# Mutating a nanobody against a DUF4390 domain-containing protein

A proline near the start of a helix marks this site on a DUF4390 domain-containing protein from Gammaproteobacteria. Nonpolar side chains follow it along the helix, and a more polar helix lies nearby. The binder is a nanobody, with recognition loops CDR1, CDR2 and CDR3. All structures and outcomes here are computed predictions, plausible but untested by experiment.

Target sequence: MQKNNNCHPGPVATLVVLAAMLCTGTLHAQDMGLEIRHASTRLNAGVWYLDARIDYRLNRETLEALQSGIPLTFELQVEVARNRRWLPDEDVALLRQYFELSWQPLAEGYLVRNKNSGYQRTHTTLYAALNDLGRITSLPLIDAAIIDESEEYDVSLRAVLDQQQLPGPLRMLTFWDDGFTLESEWYRWRLKPEKES

Starting nanobody: QVQLQESGGGSVQAGGSLKLSCAASGRILIVLIVGWFRQAPGQDREFVATILQFGTAFYADSVKGRFTISRDNAKNTGYLQMNSLKPEDTAVYYCAAFILLRDSSGNPKDYWGQGTQVTVSS

The two are predicted to dock like this:
Amino acid sequence: MQKNNNCHPGPVATLVVLAAMLCTGTLHAQDMGLEIRHASTRLNAGVWYLDARIDYRLNRETLEALQSGIPLTFELQVEVARNRRWLPDEDVALLRQYFELSWQPLAEGYLVRNKNSGYQRTHTTLYAALNDLGRITSLPLIDAAIIDESEEYDVSLRAVLDQQQLPGPLRMLTFWDDGFTLESEWYRWRLKPEKES
Amino acid sequence: QVQLQESGGGSVQAGGSLKLSCAASGRILIVLIVGWFRQAPGQDREFVATILQFGTAFYADSVKGRFTISRDNAKNTGYLQMNSLKPEDTAVYYCAAFILLRDSSGNPKDYWGQGTQVTVSS
């Protein structure tokens, strides 16, 4: 067939895929990211609640910024959509929550703050602070009256670093450098009717 | 209350060097970030370089290898060493800093200098 196997991958796609995978995989596997480990919803007393576990693995640039005293704001994006058999899904709700992680030099600790509720905790180690940041427990999502039990709904969750909350000297950098781009993939599950707990 | 004093601008021939300084003064607790930006006439302000408190630095592609940002934390001063200057580097250069003040407000803020002219002639 072909005696030049080095030229055999006729599809340039084979070489492009290998090069892209090597570059992308090396960078993302070592230094990125935010990952939704699991997420679920439950109904309680007429309200749907979100529970989730998010791994926050900061890259070198964001870790140095944090340890230099620059606050990092993470946006938790939750979307609820109604499935439609013959039409595109209908957007039902969008919830955004903002969590701040900061180093507090005088307290010698890390502050985790929910900017929507104002609740906050301080941790002596970064590891404990990142675990606290990643634990979402009983976050109110949507009133059950909006959900029709005869319909199917999907919930999608993503976490991103909010670049608009960065200081001006860093914010303008983000047009040119991905060092402050941190985001998870969308994590999606079915909103399942359950017996109220 | 906070002043950013830029210095070191001027005119040079292509291939020359200049060193810009940005000294921050006031009731400063910590200078968290120092950055340099530039604006040529009729153009948008452009990122040049930024340095974090402990030395991590970022550069625009157009200046990598030619410019070096540094800082002296004891003096609350940032520097931009500009080598191998080109006519395209002609602009007003602005220092920016993200600073936490000693006052009880507790929130760092952005501050900008008034700019210093750099002119590179061919």

Numbering is sequential along each chain, not by an antibody scheme. Mutations are always in the nanobody, and the starting design is the first running best.

## 1. L32I and T50Y

L32 in CDR1 grazes target S68 and G69, while T50 in CDR2 hydrogen-bonds to the backbone of target P169, the helix proline. With both replaced, the modelled interaction gets weaker, and no reliable pose emerges. Tyrosine may be too bulky beside the proline, though L32I could also contribute.

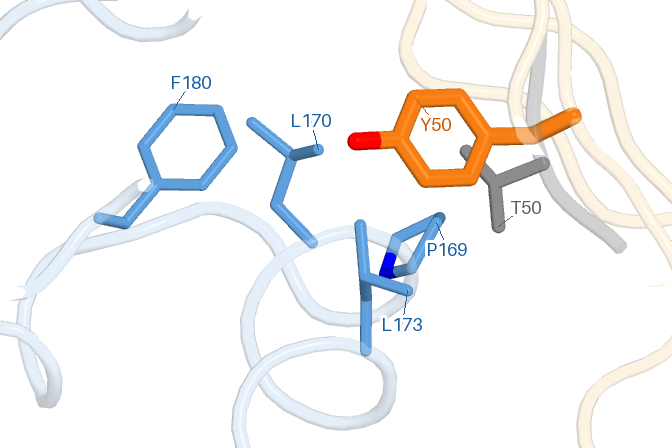
T50Y near target P169, L170 and L173, with the old side chain gray, the new one orange and target residues blue. These views use one predicted model apiece and draw its polar contacts as dashes; a bond that most other predictions lack is treated as absent in the text.

## 2. L52N and F58Y

In CDR2, L52 lies against target E64, A65 and L170, and F58 against target E61, L173 and F180. This mutant has a much weaker modelled interaction and no dependable pose. Both mutations put polar groups into partly nonpolar surroundings, where shedding water is probably costly.

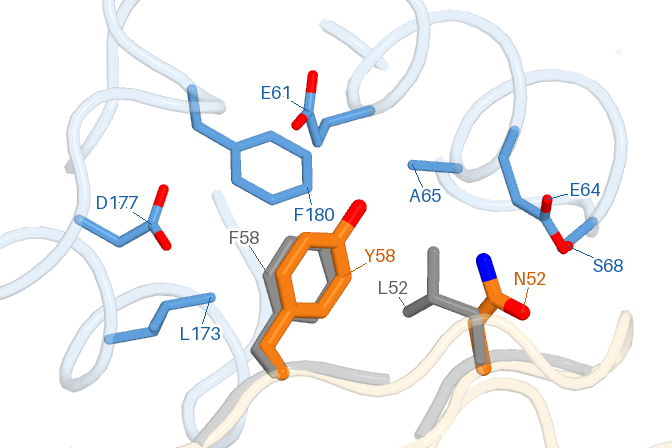
L52N and F58Y, laid onto the earlier pose, near target E61, E64, A65, L173 and F180.

## 3. T56R and F58H

T56 in CDR2 touches and hydrogen-bonds to target E64, and F58 again gives up its phenyl ring. The modelled interaction weakens sharply, leaving the pose uncertain. Arginine could in principle pair with the target's glutamates, but any benefit seems outweighed by losing threonine's short hydrogen bond, phenylalanine's nonpolar face, or both.

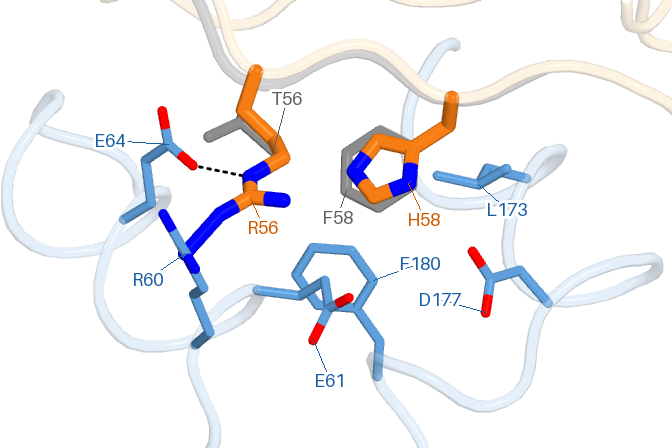
T56R and F58H near target E61, E64, L173 and F180.

## 4. I30Y and T50I

I30 in CDR1 has no lasting target contact, and T50 has its hydrogen bond to the target P169 backbone. The modelled interaction gets stronger, making this mutant the running best.

Y30 reaches target P105, and I50 trades the hydrogen bond for packing against target P169, L170 and L173. Nanobody A96 also meets P169, while nanobody L52 loses L170. Isoleucine is branched like threonine but wholly nonpolar, which plausibly suits this patch, and aromatic rings often sit well on prolines. Either mutation could supply the gain.

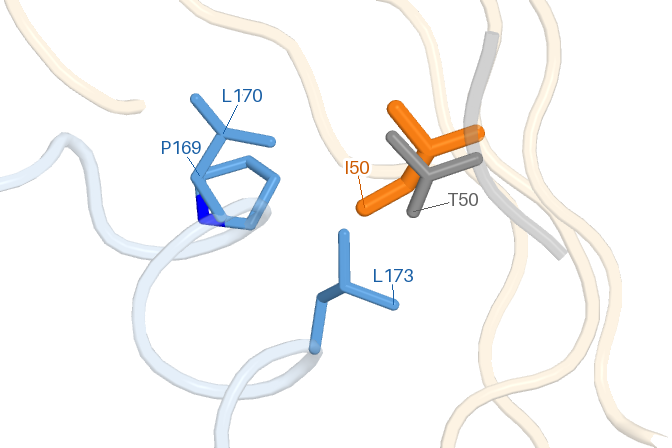
T50I beside target P169, L170 and L173.

## 5. I33P and T56S

I33 in CDR1 sits against target I70, P167 and L170, and T56 bonds to target E64. The result is a far weaker modelled interaction, with no trustworthy pose. Proline probably removes packing and constrains the loop, while serine keeps a hydroxyl but lacks threonine's methyl group.

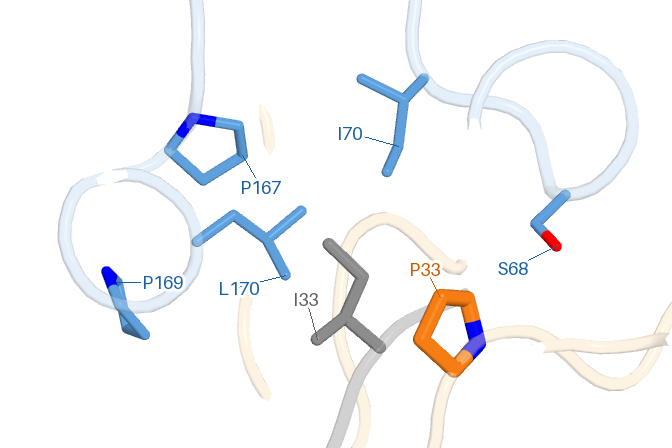
I33P near target I70, P167, P169 and L170.

## 6. L52W

In the running best, L52 rests on target A65. This mutation alone makes the modelled interaction much weaker, and the nanobody has no clear placement. The space against the target helix is probably too tight for tryptophan.

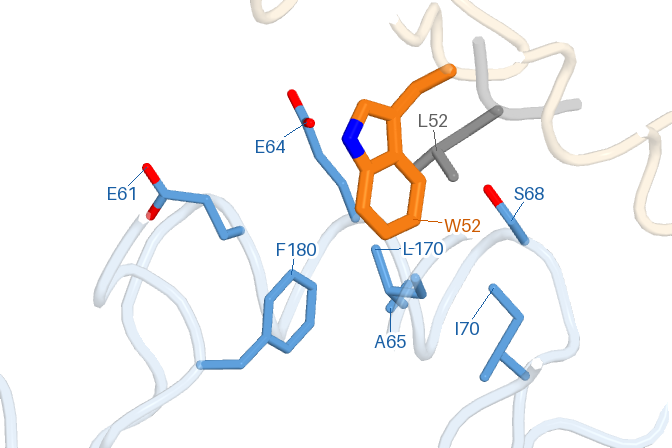
L52W near target E64, A65, S68, I70 and L170.

## 7. Y30L and F54P

Y30 contacts target P105, and F54 in CDR2 leans on target S68. Together, the mutations weaken the modelled interaction. L30 still reaches P105, but P54 has no stable contact, and nanobody T56 loses its hydrogen bond to target E64. That pattern suggests proline distorts CDR2, although a cost from Y30L cannot be excluded.

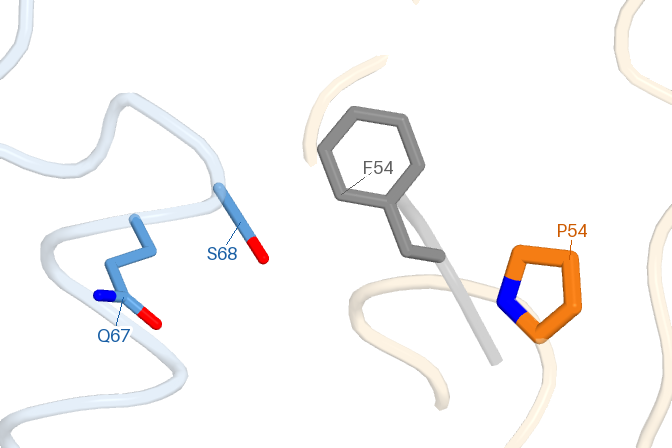
F54P near target Q67 and S68.

## 8. I50T and Q53K

I50 covers target P169, L170 and L173, while Q53 in CDR2 only brushes target S68. A large weakening of the modelled interaction follows, and the pose becomes unreliable. Returning to threonine presumably gives up nonpolar packing, but lysine's added charge may also matter.

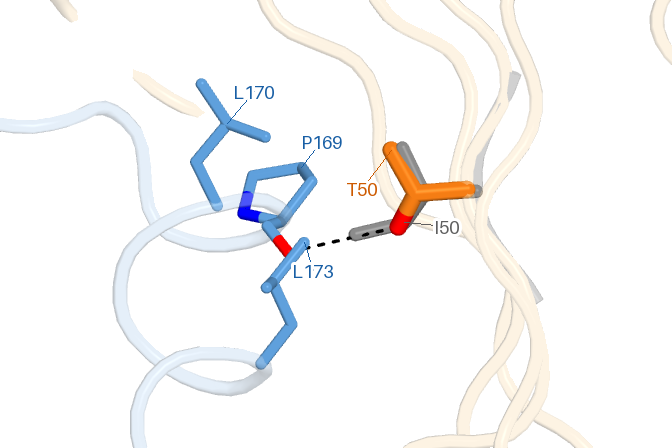
I50T beside target P169, L170 and L173.

## 9. L32H and D110W

L32 lightly touches target S68, G69 and I70, and D110 in CDR3 hydrogen-bonds to the backbone of target G168. The modelled interaction comes out weaker.

The nanobody shifts, with W110 against target P169 and L170, and H32 skimming target Q67, S68 and P105. CDR2 gains contacts with target E64, but nanobody I33 loses target P167 and L170, and framework E46 loses target W176. The new packing apparently fails to repay the displaced contacts and lost G168 bond.

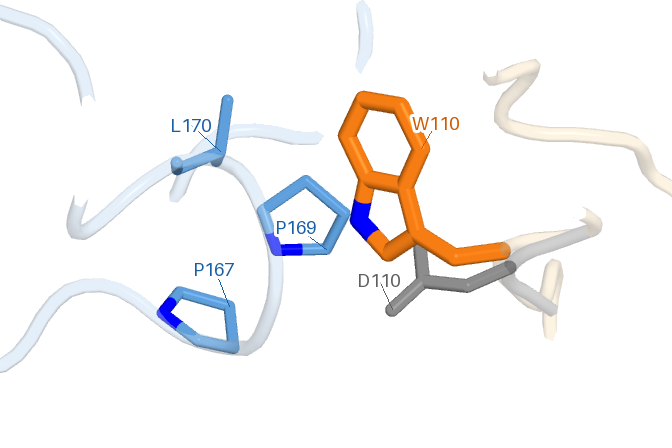
D110W near target P167, P169 and L170, with the old binder laid onto the new pose.

## 10. I50W and A97L

I50 fills the patch formed by target P169, L170 and L173, and A97 in CDR3 just reaches that proline. Here the modelled interaction gets far weaker.

In a shifted pose, W50 touches target L170, L173 and F175 but leaves P169, and L97 finds no steady partner. Framework E46 and F47 both lose target W176, and nanobody I33 loses target P167. The larger side chains may lever the nanobody out of place, despite new contacts at target E64 and S68.

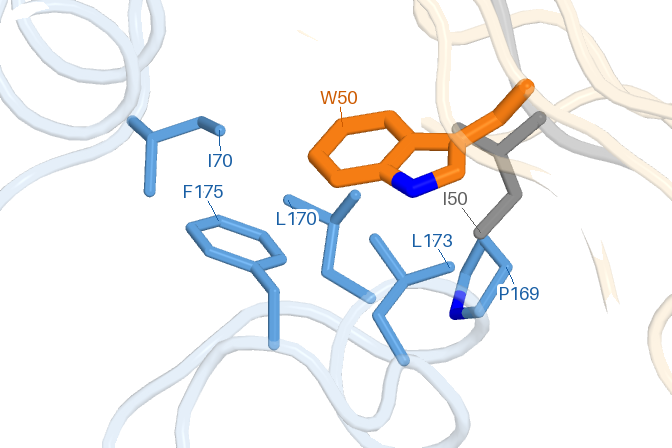
I50W near target P169, L170, L173 and F175.

## 11. Q53L and A57T

Both positions are in CDR2, where Q53 grazes target S68 and A57 makes no sustained contact. The pair strengthens the modelled interaction and joins the running best. L53 still only grazes S68, and T57 has no steady partner, so the contacts do not explain the gain.

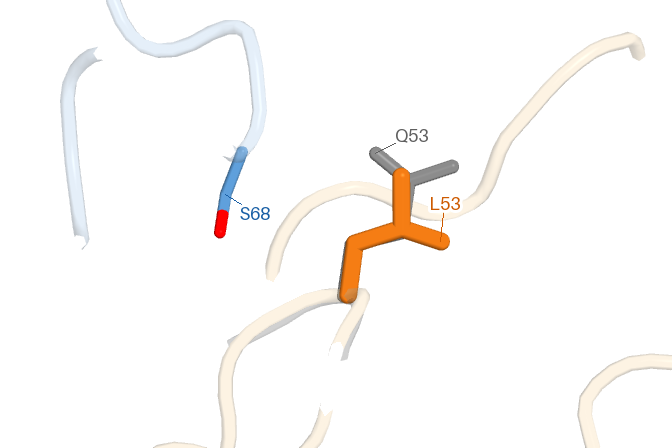
Q53L beside target S68.

## 12. F54V

The ring of F54 rests on target S68. With valine in its place, the modelled interaction grows stronger, and this mutant becomes the running best.

V54 packs against target E64, Q67 and S68, and the backbones of both V54 and L53 now hydrogen-bond to S68. A compact side chain probably lets CDR2 settle closer to the polar helix. Small size alone seems insufficient, since proline, which lacks a backbone NH, lost contact here.

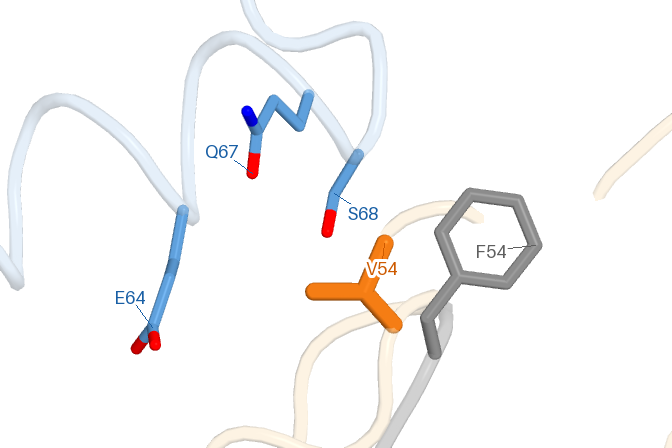
F54V beside target E64, Q67 and S68.

## 13. L53H and A96V

L53 now packs on target S68 and bonds to it through its backbone, while A96 in CDR3 touches target P169. This mutant's modelled interaction is weaker. Both new side chains keep their partners, but the hydrogen bond from position 53 disappears. Histidine may disturb the loop's fit, or valine may crowd the proline.

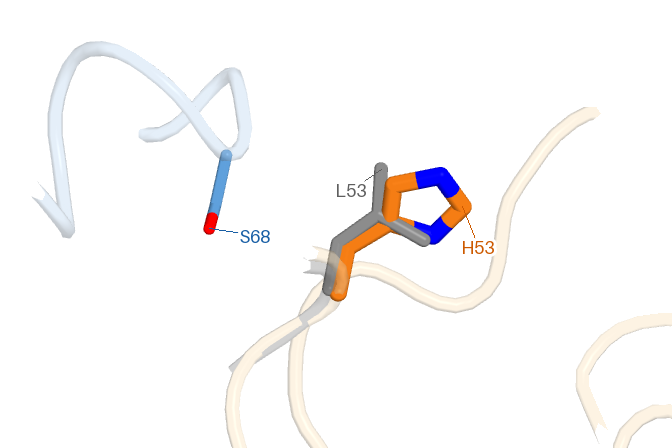
L53H beside target S68.

## 14. L53N and D110S

L53 holds target S68, and D110 now touches target P167 as well as bonding to the backbone of target G168. The modelled interaction becomes much weaker. N53 still touches S68 but loses the backbone bond, and S110 keeps the G168 bond but loses P167. Each change probably loosens a separate part of the interface.

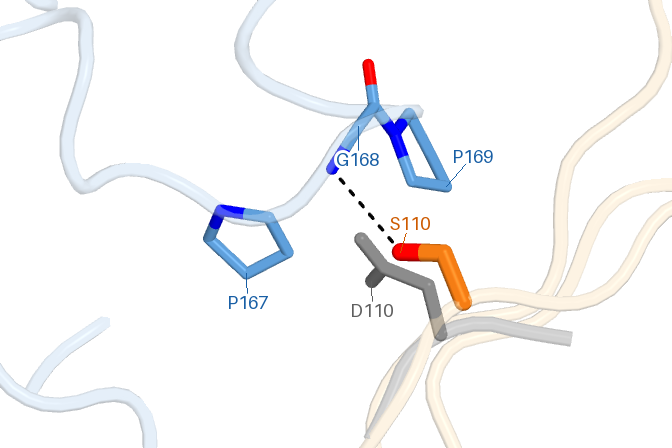
D110S near target P167, G168 and P169.

## 15. Y30L and L52S

Y30 sits on target P105, and L52 on target A65. Changing both leaves the modelled interaction far weaker, without a credible pose. Y30L was compatible with a defined pose in mutant 7, so suspicion falls on serine. Together with the asparagine and tryptophan mutants, this suggests that position 52 needs a medium-sized nonpolar side chain.

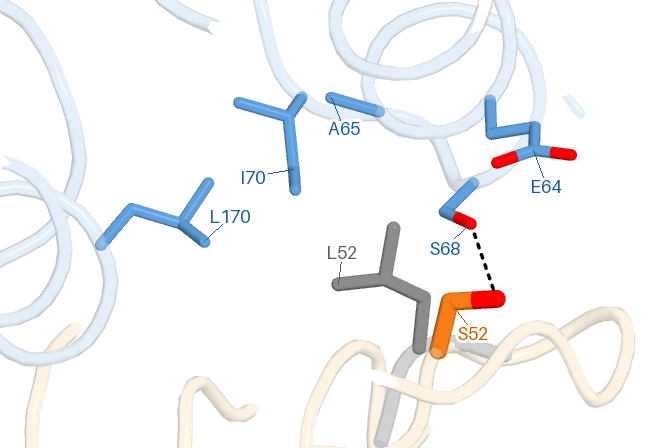
L52S near target E64, A65, S68, I70 and L170.

## 16. D110T

D110 lies against target P167 and bonds to the backbone of target G168. Threonine alone yields a weaker modelled interaction. T110 touches target P169 and loses both earlier contacts. Aspartate's charge and shape probably suit the exposed backbone at the start of this helix.

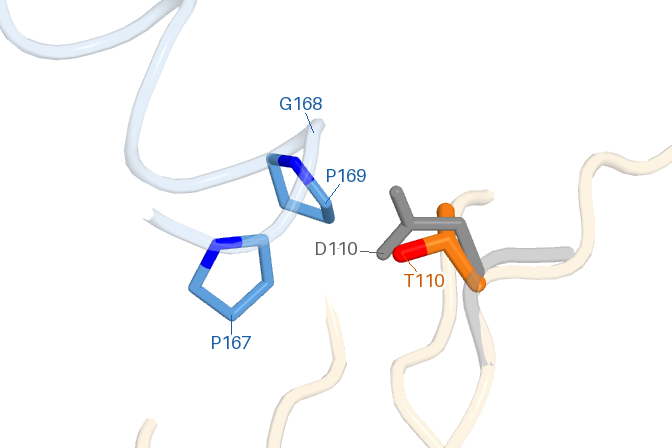
D110T near target P167, G168 and P169.

## What this target wants from a binder

The overall best is mutant 12, carrying I30Y, T50I, Q53L, F54V and A57T. Its modelled interaction is much stronger than the starting design's, and its interface is confidently predicted.

Final nanobody: QVQLQESGGGSVQAGGSLKLSCAASGRILYVLIVGWFRQAPGQDREFVAIILLVGTTFYADSVKGRFTISRDNAKNTGYLQMNSLKPEDTAVYYCAAFILLRDSSGNPKDYWGQGTQVTVSS

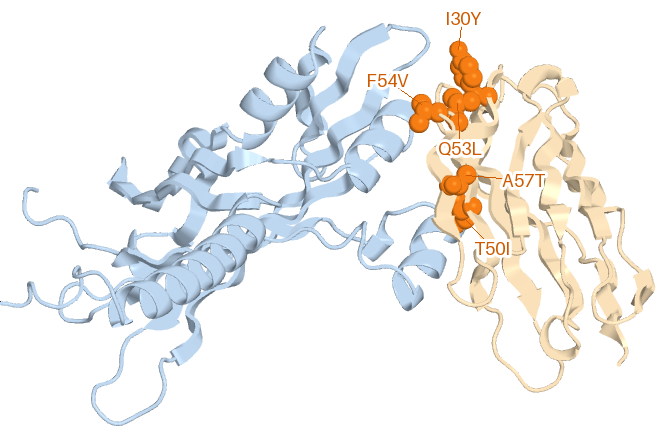
The final complex, with the target pale blue, the nanobody pale orange and side chains that differ from the start as orange spheres.

The predictions favor close nonpolar packing around target P169, L170 and L173, with medium-sized branched side chains such as nanobody I33 and I50. Nanobody aromatics surround this core: F58 meets target L173 and F180, F98 meets I70, P71 and P167, and Y30 reaches P105. The framework contributes too, with F37 and W112 on target M172 and F47 on target W176, although these positions and F98 were never varied.

Along the polar helix, the predictions favor a snug CDR2. That means leucine at 52 against target A65, L53 and a compact V54 offering backbone hydrogen bonds to target S68, and threonine at 56 bonding to target E64. In CDR3, aspartate at 110 is preferred beside the target G168 backbone.

The clearest things to avoid, each tested alone, are tryptophan at 52 and threonine at 110. Paired mutations also argue, less directly, against large rings at 50, more polar side chains at 52, 53 or 58, and proline at 33 or 54.